Substitutions in a nanobody against endoribonuclease YbeY

The starting design was a nanobody (VHH) modelled against endoribonuclease YbeY from Betaproteobacteria. Every structure and binding outcome here was computed, and none was measured. Numbering is sequential along each chain, not by an antibody scheme.

Target sequence: MSFVTRWSAALWMLMNVIPASKLEISLQRGPGIARWPIATGRLRRWVRLALEDEPARLNLRLVGSEEARQLNRQWRQADKATNVLTFAYREQPPWDADIVFCLPVIEAECQRAELPIERHMAHLLIHGVLHARGMDHELASMAAVMEAREVALMSRLRMPDPYKAMDAGA

Starting nanobody: QVQLVESGGGLVQAGGSLRLSCAASGFTTPSLQDAWYRQAPGKEREWVAAILTFLGTIKYADSVKGRFTISRDNAKNTVYLQMNSLKPEDTAVYYCYVYSGRKYWGQGTQVTVSA

Structure prediction before any mutation:
Amino acid sequence: MSFVTRWSAALWMLMNVIPASKLEISLQRGPGIARWPIATGRLRRWVRLALEDEPARLNLRLVGSEEARQLNRQWRQADKATNVLTFAYREQPPWDADIVFCLPVIEAECQRAELPIERHMAHLLIHGVLHARGMDHELASMAAVMEAREVALMSRLRMPDPYKAMDAGA
Amino acid sequence: QVQLVESGGGLVQAGGSLRLSCAASGFTTPSLQDAWYRQAPGKEREWVAAILTFLGTIKYADSVKGRFTISRDNAKNTVYLQMNSLKPEDTAVYYCYVYSGRKYWGQGTQVTVSA
Repeated sequence: MSFVTRWSAALWMLMNVIPASKLEISLQRGPGIARWPIATGRLRRWVRLALEDEPARLNLRLVGSEEARQLNRQWRQADKATNVLTFAYREQPPWDADIVFCLPVIEAECQRAELPIERHMAHLLIHGVLHARGMDHELASMAAVMEAREVALMSRLRMPDPYKAMDAGA
Repeated sequence: QVQLVESGGGLVQAGGSLRLSCAASGFTTPSLQDAWYRQAPGKEREWVAAILTFLGTIKYADSVKGRFTISRDNAKNTVYLQMNSLKPEDTAVYYCYVYSGRKYWGQGTQVTVSA
């Protein structure tokens, strides 16, 4: 570890972080959607939390009934929830992904399980961002690791364990 | 049985062009994503281009934007990668990738760009 002055170290960090450490978050809505169900400033903060300060270019897309009807068959083939799909393009930072949320499915889940939309969206967004970071939920051992991370991040938002809340129906 | 068969790889001089094809068969539902990845010797596999078919969205890695074009012929169930202005840095095995609820990979086709 060099005993270099803090100026040299800070300059090195700044030069390497600023040009290579960029966060771009795009929020898009499909036809028929008036607004995101959560304030966009809050969504951006949740994305930053779930990225744990890693650089990324993420496109978040909220799709409505029109797009969902076209994709309904295809989404049923996914091994995990059809309410969010993540298309990750990188296997190391900076991350690059499209994360797609199906609003009608999300709303139906909230109504059926009596979940506040804020809590459910936080979980789904964290889940999607972890997938964008290359985490996998396909195998039981990897699912447990990913779920533990989701619980930890939800806790930082002062929100309950989403897997126990789903079981309890509250 | 699902199959992805790549073709069109080969040796080309820098500045040249190649067109890769990926013929898909055995799928019971349309894809959600078609993509190309590549892996150079001693490097990790990296994404090159993708089509999110359900949105009609096309994306490219920054390193290939403006030089490569991904496209799809739905009648032939075939995905293409047109590679123009090739550079030695594009030398790699190129893999076709399809996601339709499960992840499918082709066996790869070699592209070699000589100086």

The nanobody lay across a helix, several strands and adjoining loops of the target. Its CDR1 residues Leu32 and Gln33 and CDR2 residues Leu52 and Phe54 gathered around target Phe87. Binder Trp47 and Lys59 rested against target Tyr89, while CDR3 made little contact. This design was the first baseline.

The first mutant was P30V/S100K. Binder Pro30 had a backbone hydrogen bond to target Gln74, and Ser100 had no consistent partner. Predicted affinity fell sharply. The model could not place the nanobody reliably, and neither substitution could be singled out.

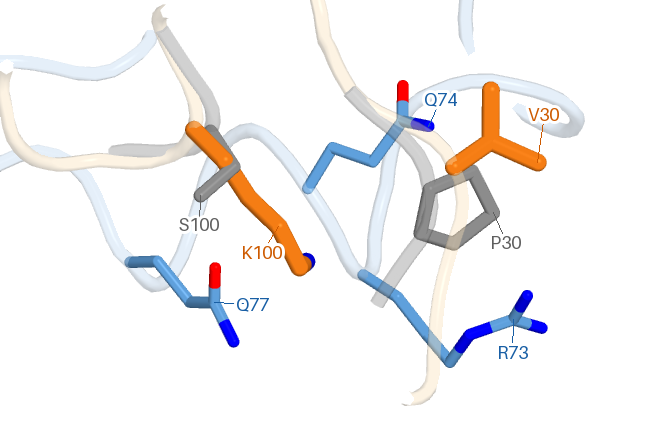
P30V/S100K overlaid on the baseline pose near target Arg73, Gln74 and Gln77, with old side chains gray, new ones orange and target residues blue. Dashes in these pictures mark polar contacts in a single prediction; the text follows the consensus of the predictions, so the two can differ.

In F54G/K59H/G101Y, binder Phe54 had touched target Leu71, Phe87 and Val100, Lys59 had met target Tyr89 and paired with Asp96 and Asp98, and Gly101 had grazed target Ala78. Predicted binding was greatly reduced, with no dependable pose. Losing both an aromatic ring and salt bridges was a plausible cause.

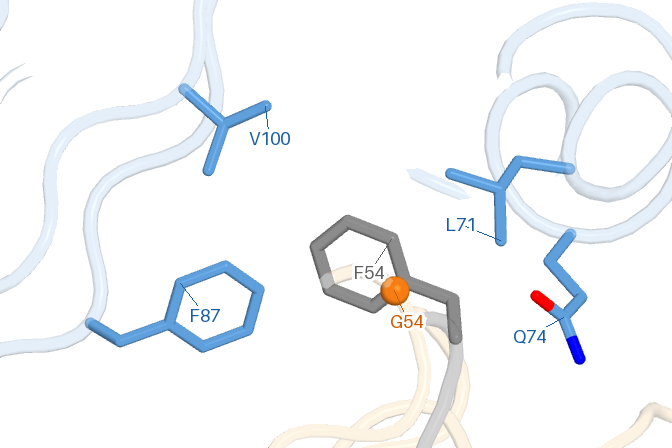
F54G overlaid on the baseline pose, with target Leu71, Phe87 and Val100.

P30I/L32I/S100D replaced binder Pro30, bonded to target Gln74, Leu32, lying against target Gln74 and Phe87, and the unengaged Ser100. By the model, this mutant was far less likely to bind. Its placement was uncertain, so contacts offered no explanation.

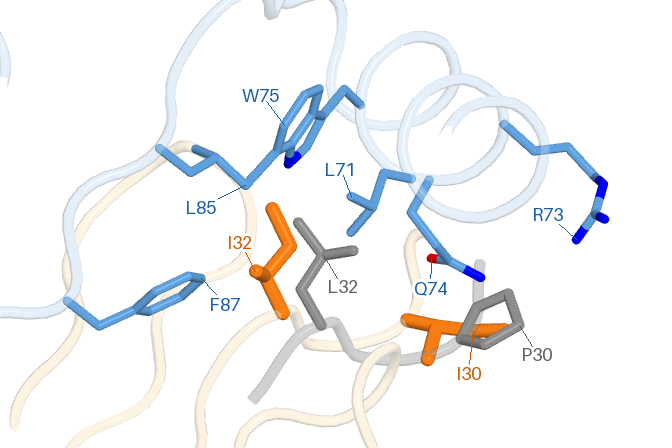
P30I/L32I with target Leu71, Gln74, Trp75 and Phe87.

Next came T29F/Q33R/G101R. Binder Thr29 had leaned on target Gln77, Gln33 on target Phe87, and Gly101 faintly on target Ala78. The set was predicted to be strongly deleterious. No clear pose emerged, perhaps because a charged arginine suited the Phe87 surface poorly.

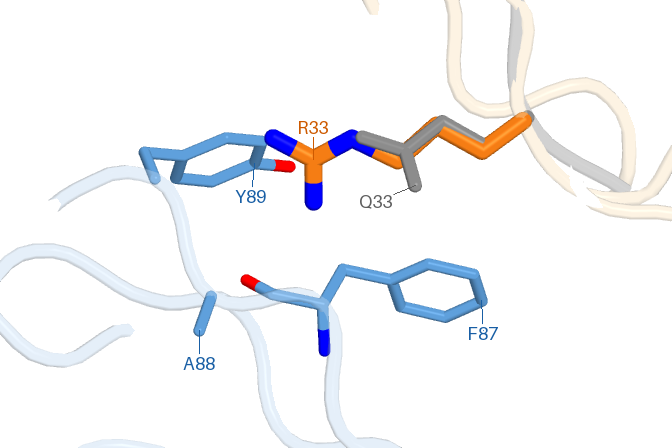
Q33R overlaid on the baseline pose, with target Phe87, Ala88 and Tyr89.

T29F/G101R changed the same binder residues by target Gln77 and Ala78 but left Gln33 alone. Predicted affinity was lower than the baseline's. Binder Phe29 found no stable contact, Arg101 skimmed target Trp75 and Gln77, and binder Tyr99 gained packing against Trp75. The milder loss suggested that Q33R had added harm in the preceding mutant.

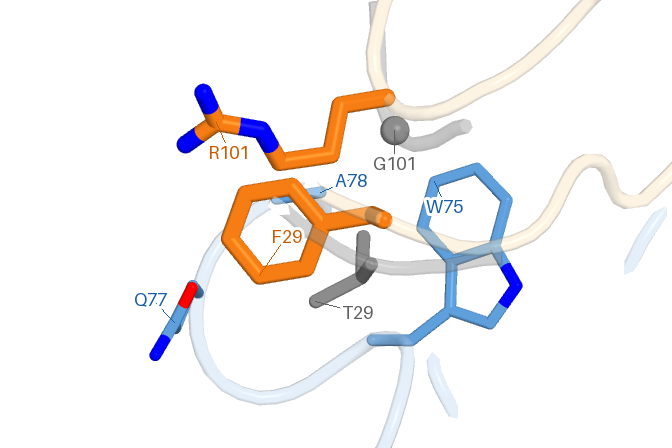
T29F/G101R with target Trp75, Gln77 and Ala78.

T29I/Q33F/L52A altered binder Thr29, beside target Gln77, and Gln33 and Leu52, both on target Phe87, with Leu52 also reaching target Asp98. Predicted affinity dropped steeply, and the nanobody had no convincing position. Reshaping two contacts with Phe87 at once may have spoiled the fit.

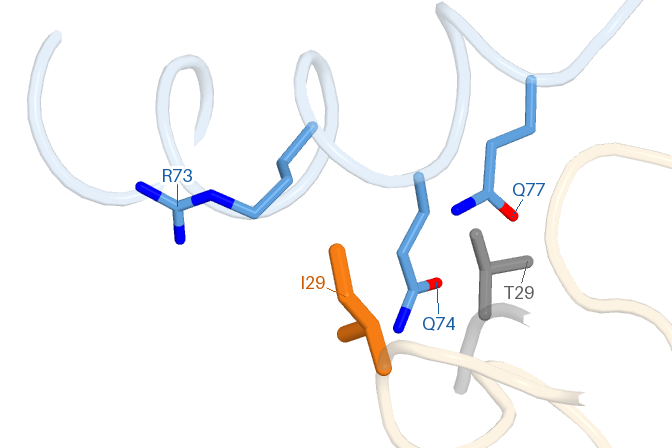
T29I with target Arg73, Gln74 and Gln77.

In S31N/L32R/L52G, binder Ser31 had brushed target Gln74, while Leu32 and Leu52 had both contacted target Phe87. Predicted binding was much reduced, without a reliable pose. Trading two leucines for a charge and a glycine probably removed nonpolar cover from that ring.

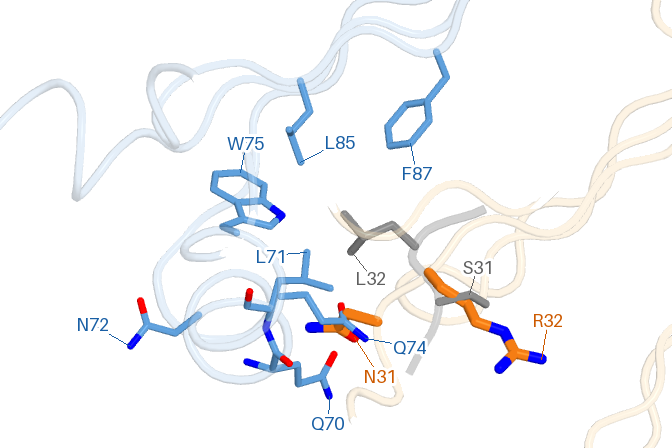
S31N/L32R overlaid on the baseline pose, with target Leu71, Gln74, Trp75 and Phe87.

Y99Q changed a binder CDR3 tyrosine that only lightly touched target Ala78 and Phe87. It was predicted to be deleterious. The pose became uncertain, which such faint contacts did not readily explain.

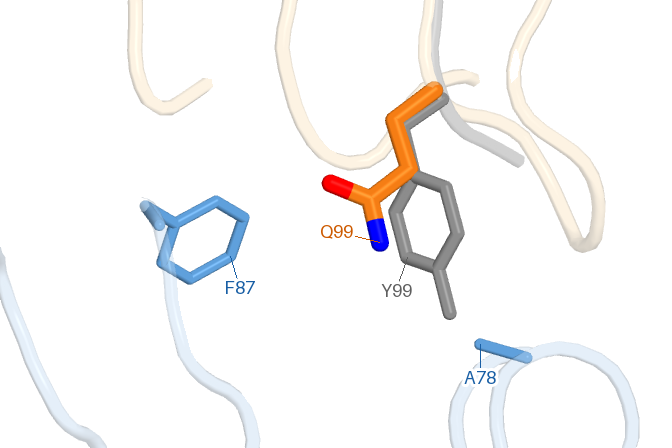
Y99Q with target Ala78 and Phe87.

T29V/P30E replaced binder Thr29, against target Gln77, and Pro30, with its backbone bond to target Gln74. Predicted affinity rose, and the mutant became the baseline. Val29 and Glu30 kept those same contacts, while binder Leu32 lost its packing on target Phe87. The contacts did not account for the gain.

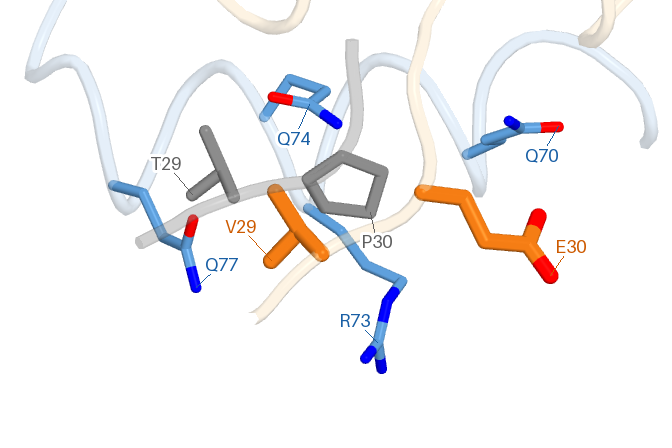
T29V/P30E with target Gln70, Arg73, Gln74 and Gln77.

L32K/T53D followed, with binder Leu32 now sitting on target Leu71 and Gln74, and Thr53 just reaching target Gln70. The model rated it far less likely to bind and gave no trustworthy pose. Lysine may have been costly to bury beside Leu71, though the aspartate could also have contributed.

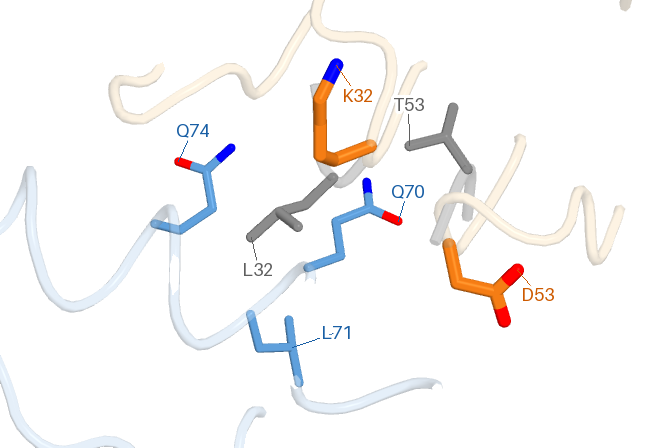
L32K/T53D overlaid on the baseline pose, with target Gln70, Leu71 and Gln74.

Q33M/L52N/Y99Q changed three binder residues around target Phe87: Gln33 and Leu52 had packed against it, Leu52 also against target Asp98, and Tyr99 had grazed it. Predicted binding improved, and all three substitutions were carried forward. In a shifted pose, each new side chain contacted Phe87. Met33 also lay against target Tyr89, Asn52 hydrogen-bonded to that tyrosine, and Gln99 bonded to the backbone of target Thr86.

Elsewhere, binder Leu32 gained target Trp75 and Phe87, binder Tyr37 bonded to the Tyr89 backbone, and binder Phe54 left Phe87. Aromatic packing flanked by hydrogen bonds probably underlay the gain. Y99Q alone had been deleterious in the earlier prediction, so the fit of glutamine seemed to depend on its surroundings.

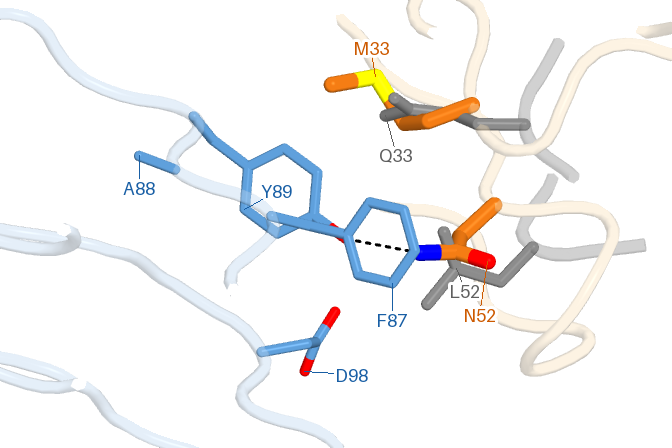
Q33M/L52N with target Phe87, Tyr89 and Asp98.

T57H replaced a binder CDR2 threonine in marginal contact with target Asp98. Predicted affinity was higher, making this the new baseline. His57 hydrogen-bonded to Asp98, probably because its longer side chain brought a donor within reach of the carboxylate.

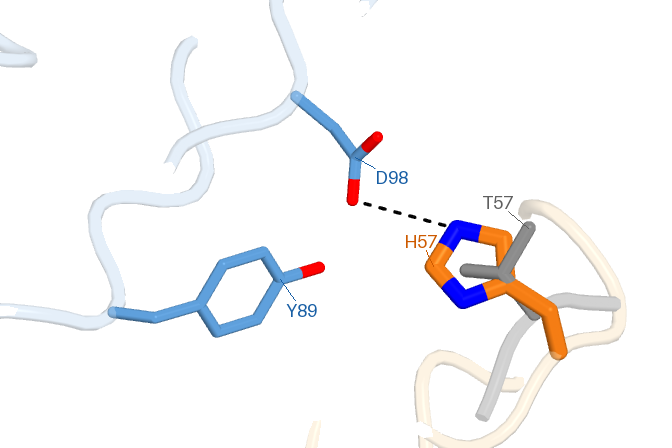
T57H with target Tyr89 and Asp98.

In V29T/L55T/S100T, binder Val29 and, faintly, Ser100 had touched target Gln74, while Leu55 had spanned target Arg61, Phe87, Asp98 and Val100. Predicted affinity fell a long way. Binder Thr29 was unengaged, Thr100 skimmed target Trp75, and Thr55 held only Asp98, now with a hydrogen bond. Binder Tyr37 and Arg45 lost bonds to target Tyr89 and Gln92. The new polar contact apparently could not offset these losses.

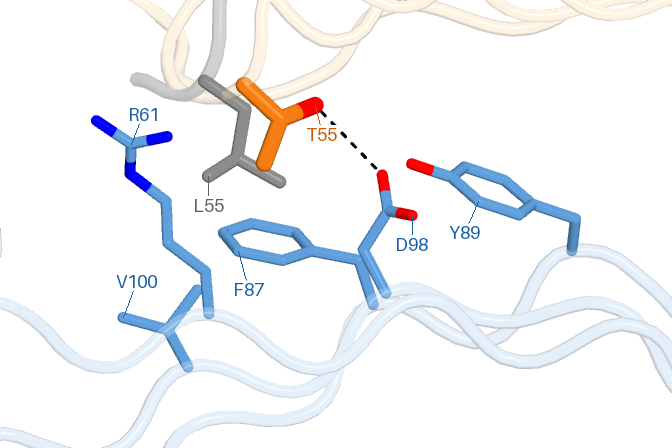
L55T with target Arg61, Phe87, Asp98 and Val100.

G101L added a side chain where binder Gly101 had loosely bordered target Gln74 through Gln77. Predicted binding was essentially unchanged, and the baseline stayed. Leu101 settled on target Trp75 as binder Leu32 lost it, so one contact may simply have replaced another.

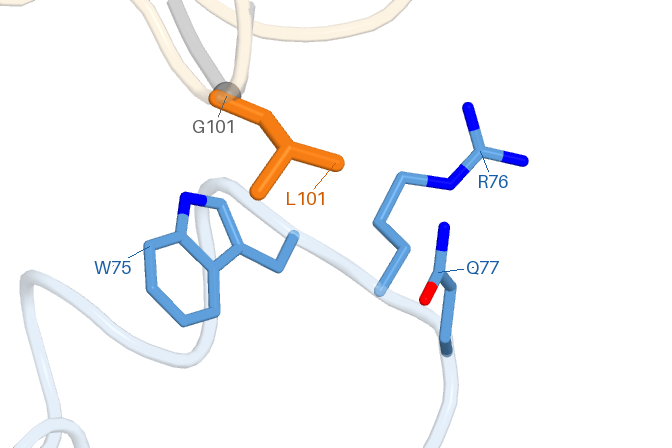
G101L with target Trp75, Arg76 and Gln77.

S31D put a charge at binder Ser31, which scarcely met target Gln74. It was predicted to be neutral and was not kept. Asp31 remained equally peripheral, probably leaving its charge in solvent.

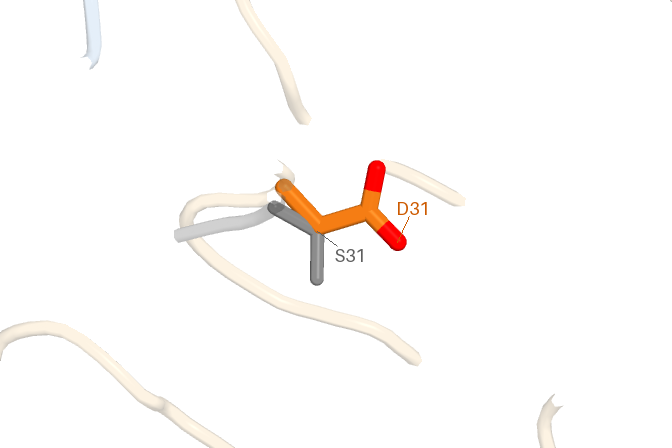
S31D, with no target residue near enough to draw.

S100K on its own replaced another binder serine at the fringe of target Gln74. Predicted affinity was far lower. Lys100 bonded to the Gln74 backbone, but binder Arg45 lost its backbone hydrogen bond to target Gln92. That exchange did not clearly explain so large a loss.

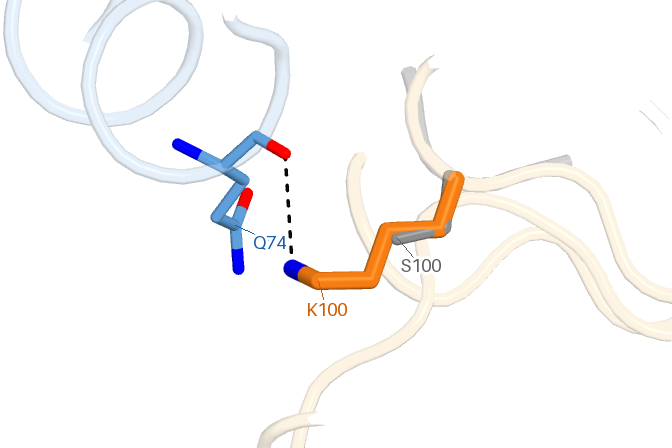
S100K with target Gln74.

L32V/G101M changed binder Leu32, nestled among target Leu71, Gln74, Trp75 and Phe87, and Gly101, lightly touching Trp75 and its neighbours. Predicted binding was reduced. Met101 lay on Trp75, but Val32 no longer reached Leu71, and binder Asn52 lost its bond to target Tyr89. Valine may have been too short for this site.

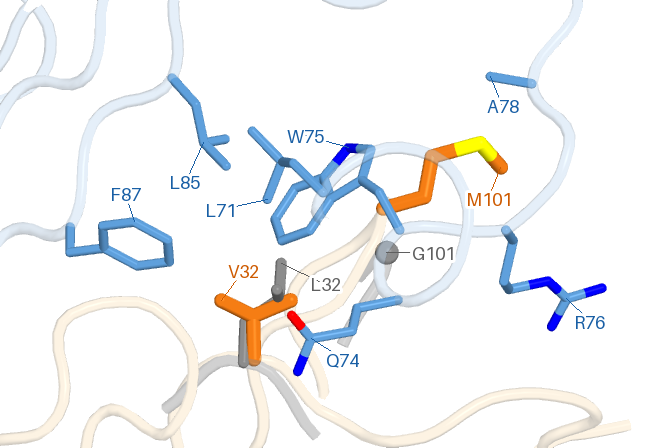
L32V/G101M with target Leu71, Gln74, Trp75 and Phe87.

In A50D/L55V, binder Ala50 had sat against target Tyr89, and Leu55 against target Arg61, Phe87, Asp98 and Val100. By the model, the mutant was much less likely to bind. Asp50 still met Tyr89, but Val55 lost Phe87 and Val100, and binder framework contacts with target Glu91 and Gln92 were lost too. A carboxylate against a ring and a shortened hydrophobic side chain were both plausible causes.

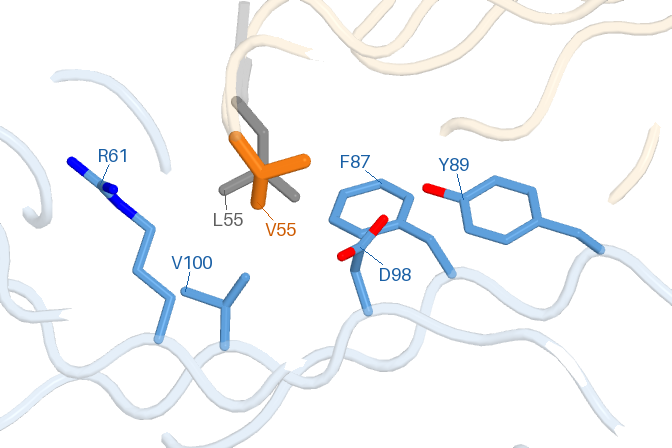
L55V with target Arg61, Phe87, Asp98 and Val100.

The best design overall carried T29V/P30E/Q33M/L52N/T57H/Y99Q. Its predicted affinity was far higher than that of the starting design, and its interface was modelled with confidence.

Final nanobody: QVQLVESGGGLVQAGGSLRLSCAASGFTVESLMDAWYRQAPGKEREWVAAINTFLGHIKYADSVKGRFTISRDNAKNTVYLQMNSLKPEDTAVYYCYVQSGRKYWGQGTQVTVSA

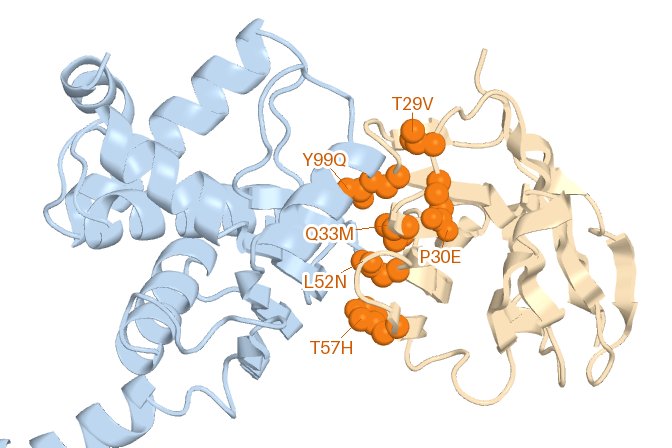
The whole final complex, with the target pale blue, the binder pale orange and side chains differing from the start as orange spheres.

The predictions favored a binder that covered target Phe87 and Tyr89 and the neighbouring helix with largely nonpolar side chains: leucines at binder positions 32 and 55, Met33, Trp47, a small Ala50 and an aromatic Phe54. Around these they favored polar partners, with binder Asn52 and Tyr37 bonding to target Tyr89, Gln99 to the target Thr86 backbone, and His57 to target Asp98, the only gain traced to a single substitution. Binder Lys59 and Arg45 supplied positive charges for target Asp96 and Glu91.

Binder positions 31 and 101 tolerated aspartate and leucine respectively, without predicted benefit. The predictions disfavored binder Lys100, Arg33, and Gln99 introduced alone into the starting design. Mutants that replaced binder Leu32, shortened Leu55, stripped Phe54 or charged Ala50 also had lower predicted affinity, so those changes looked best avoided, although each came with other substitutions.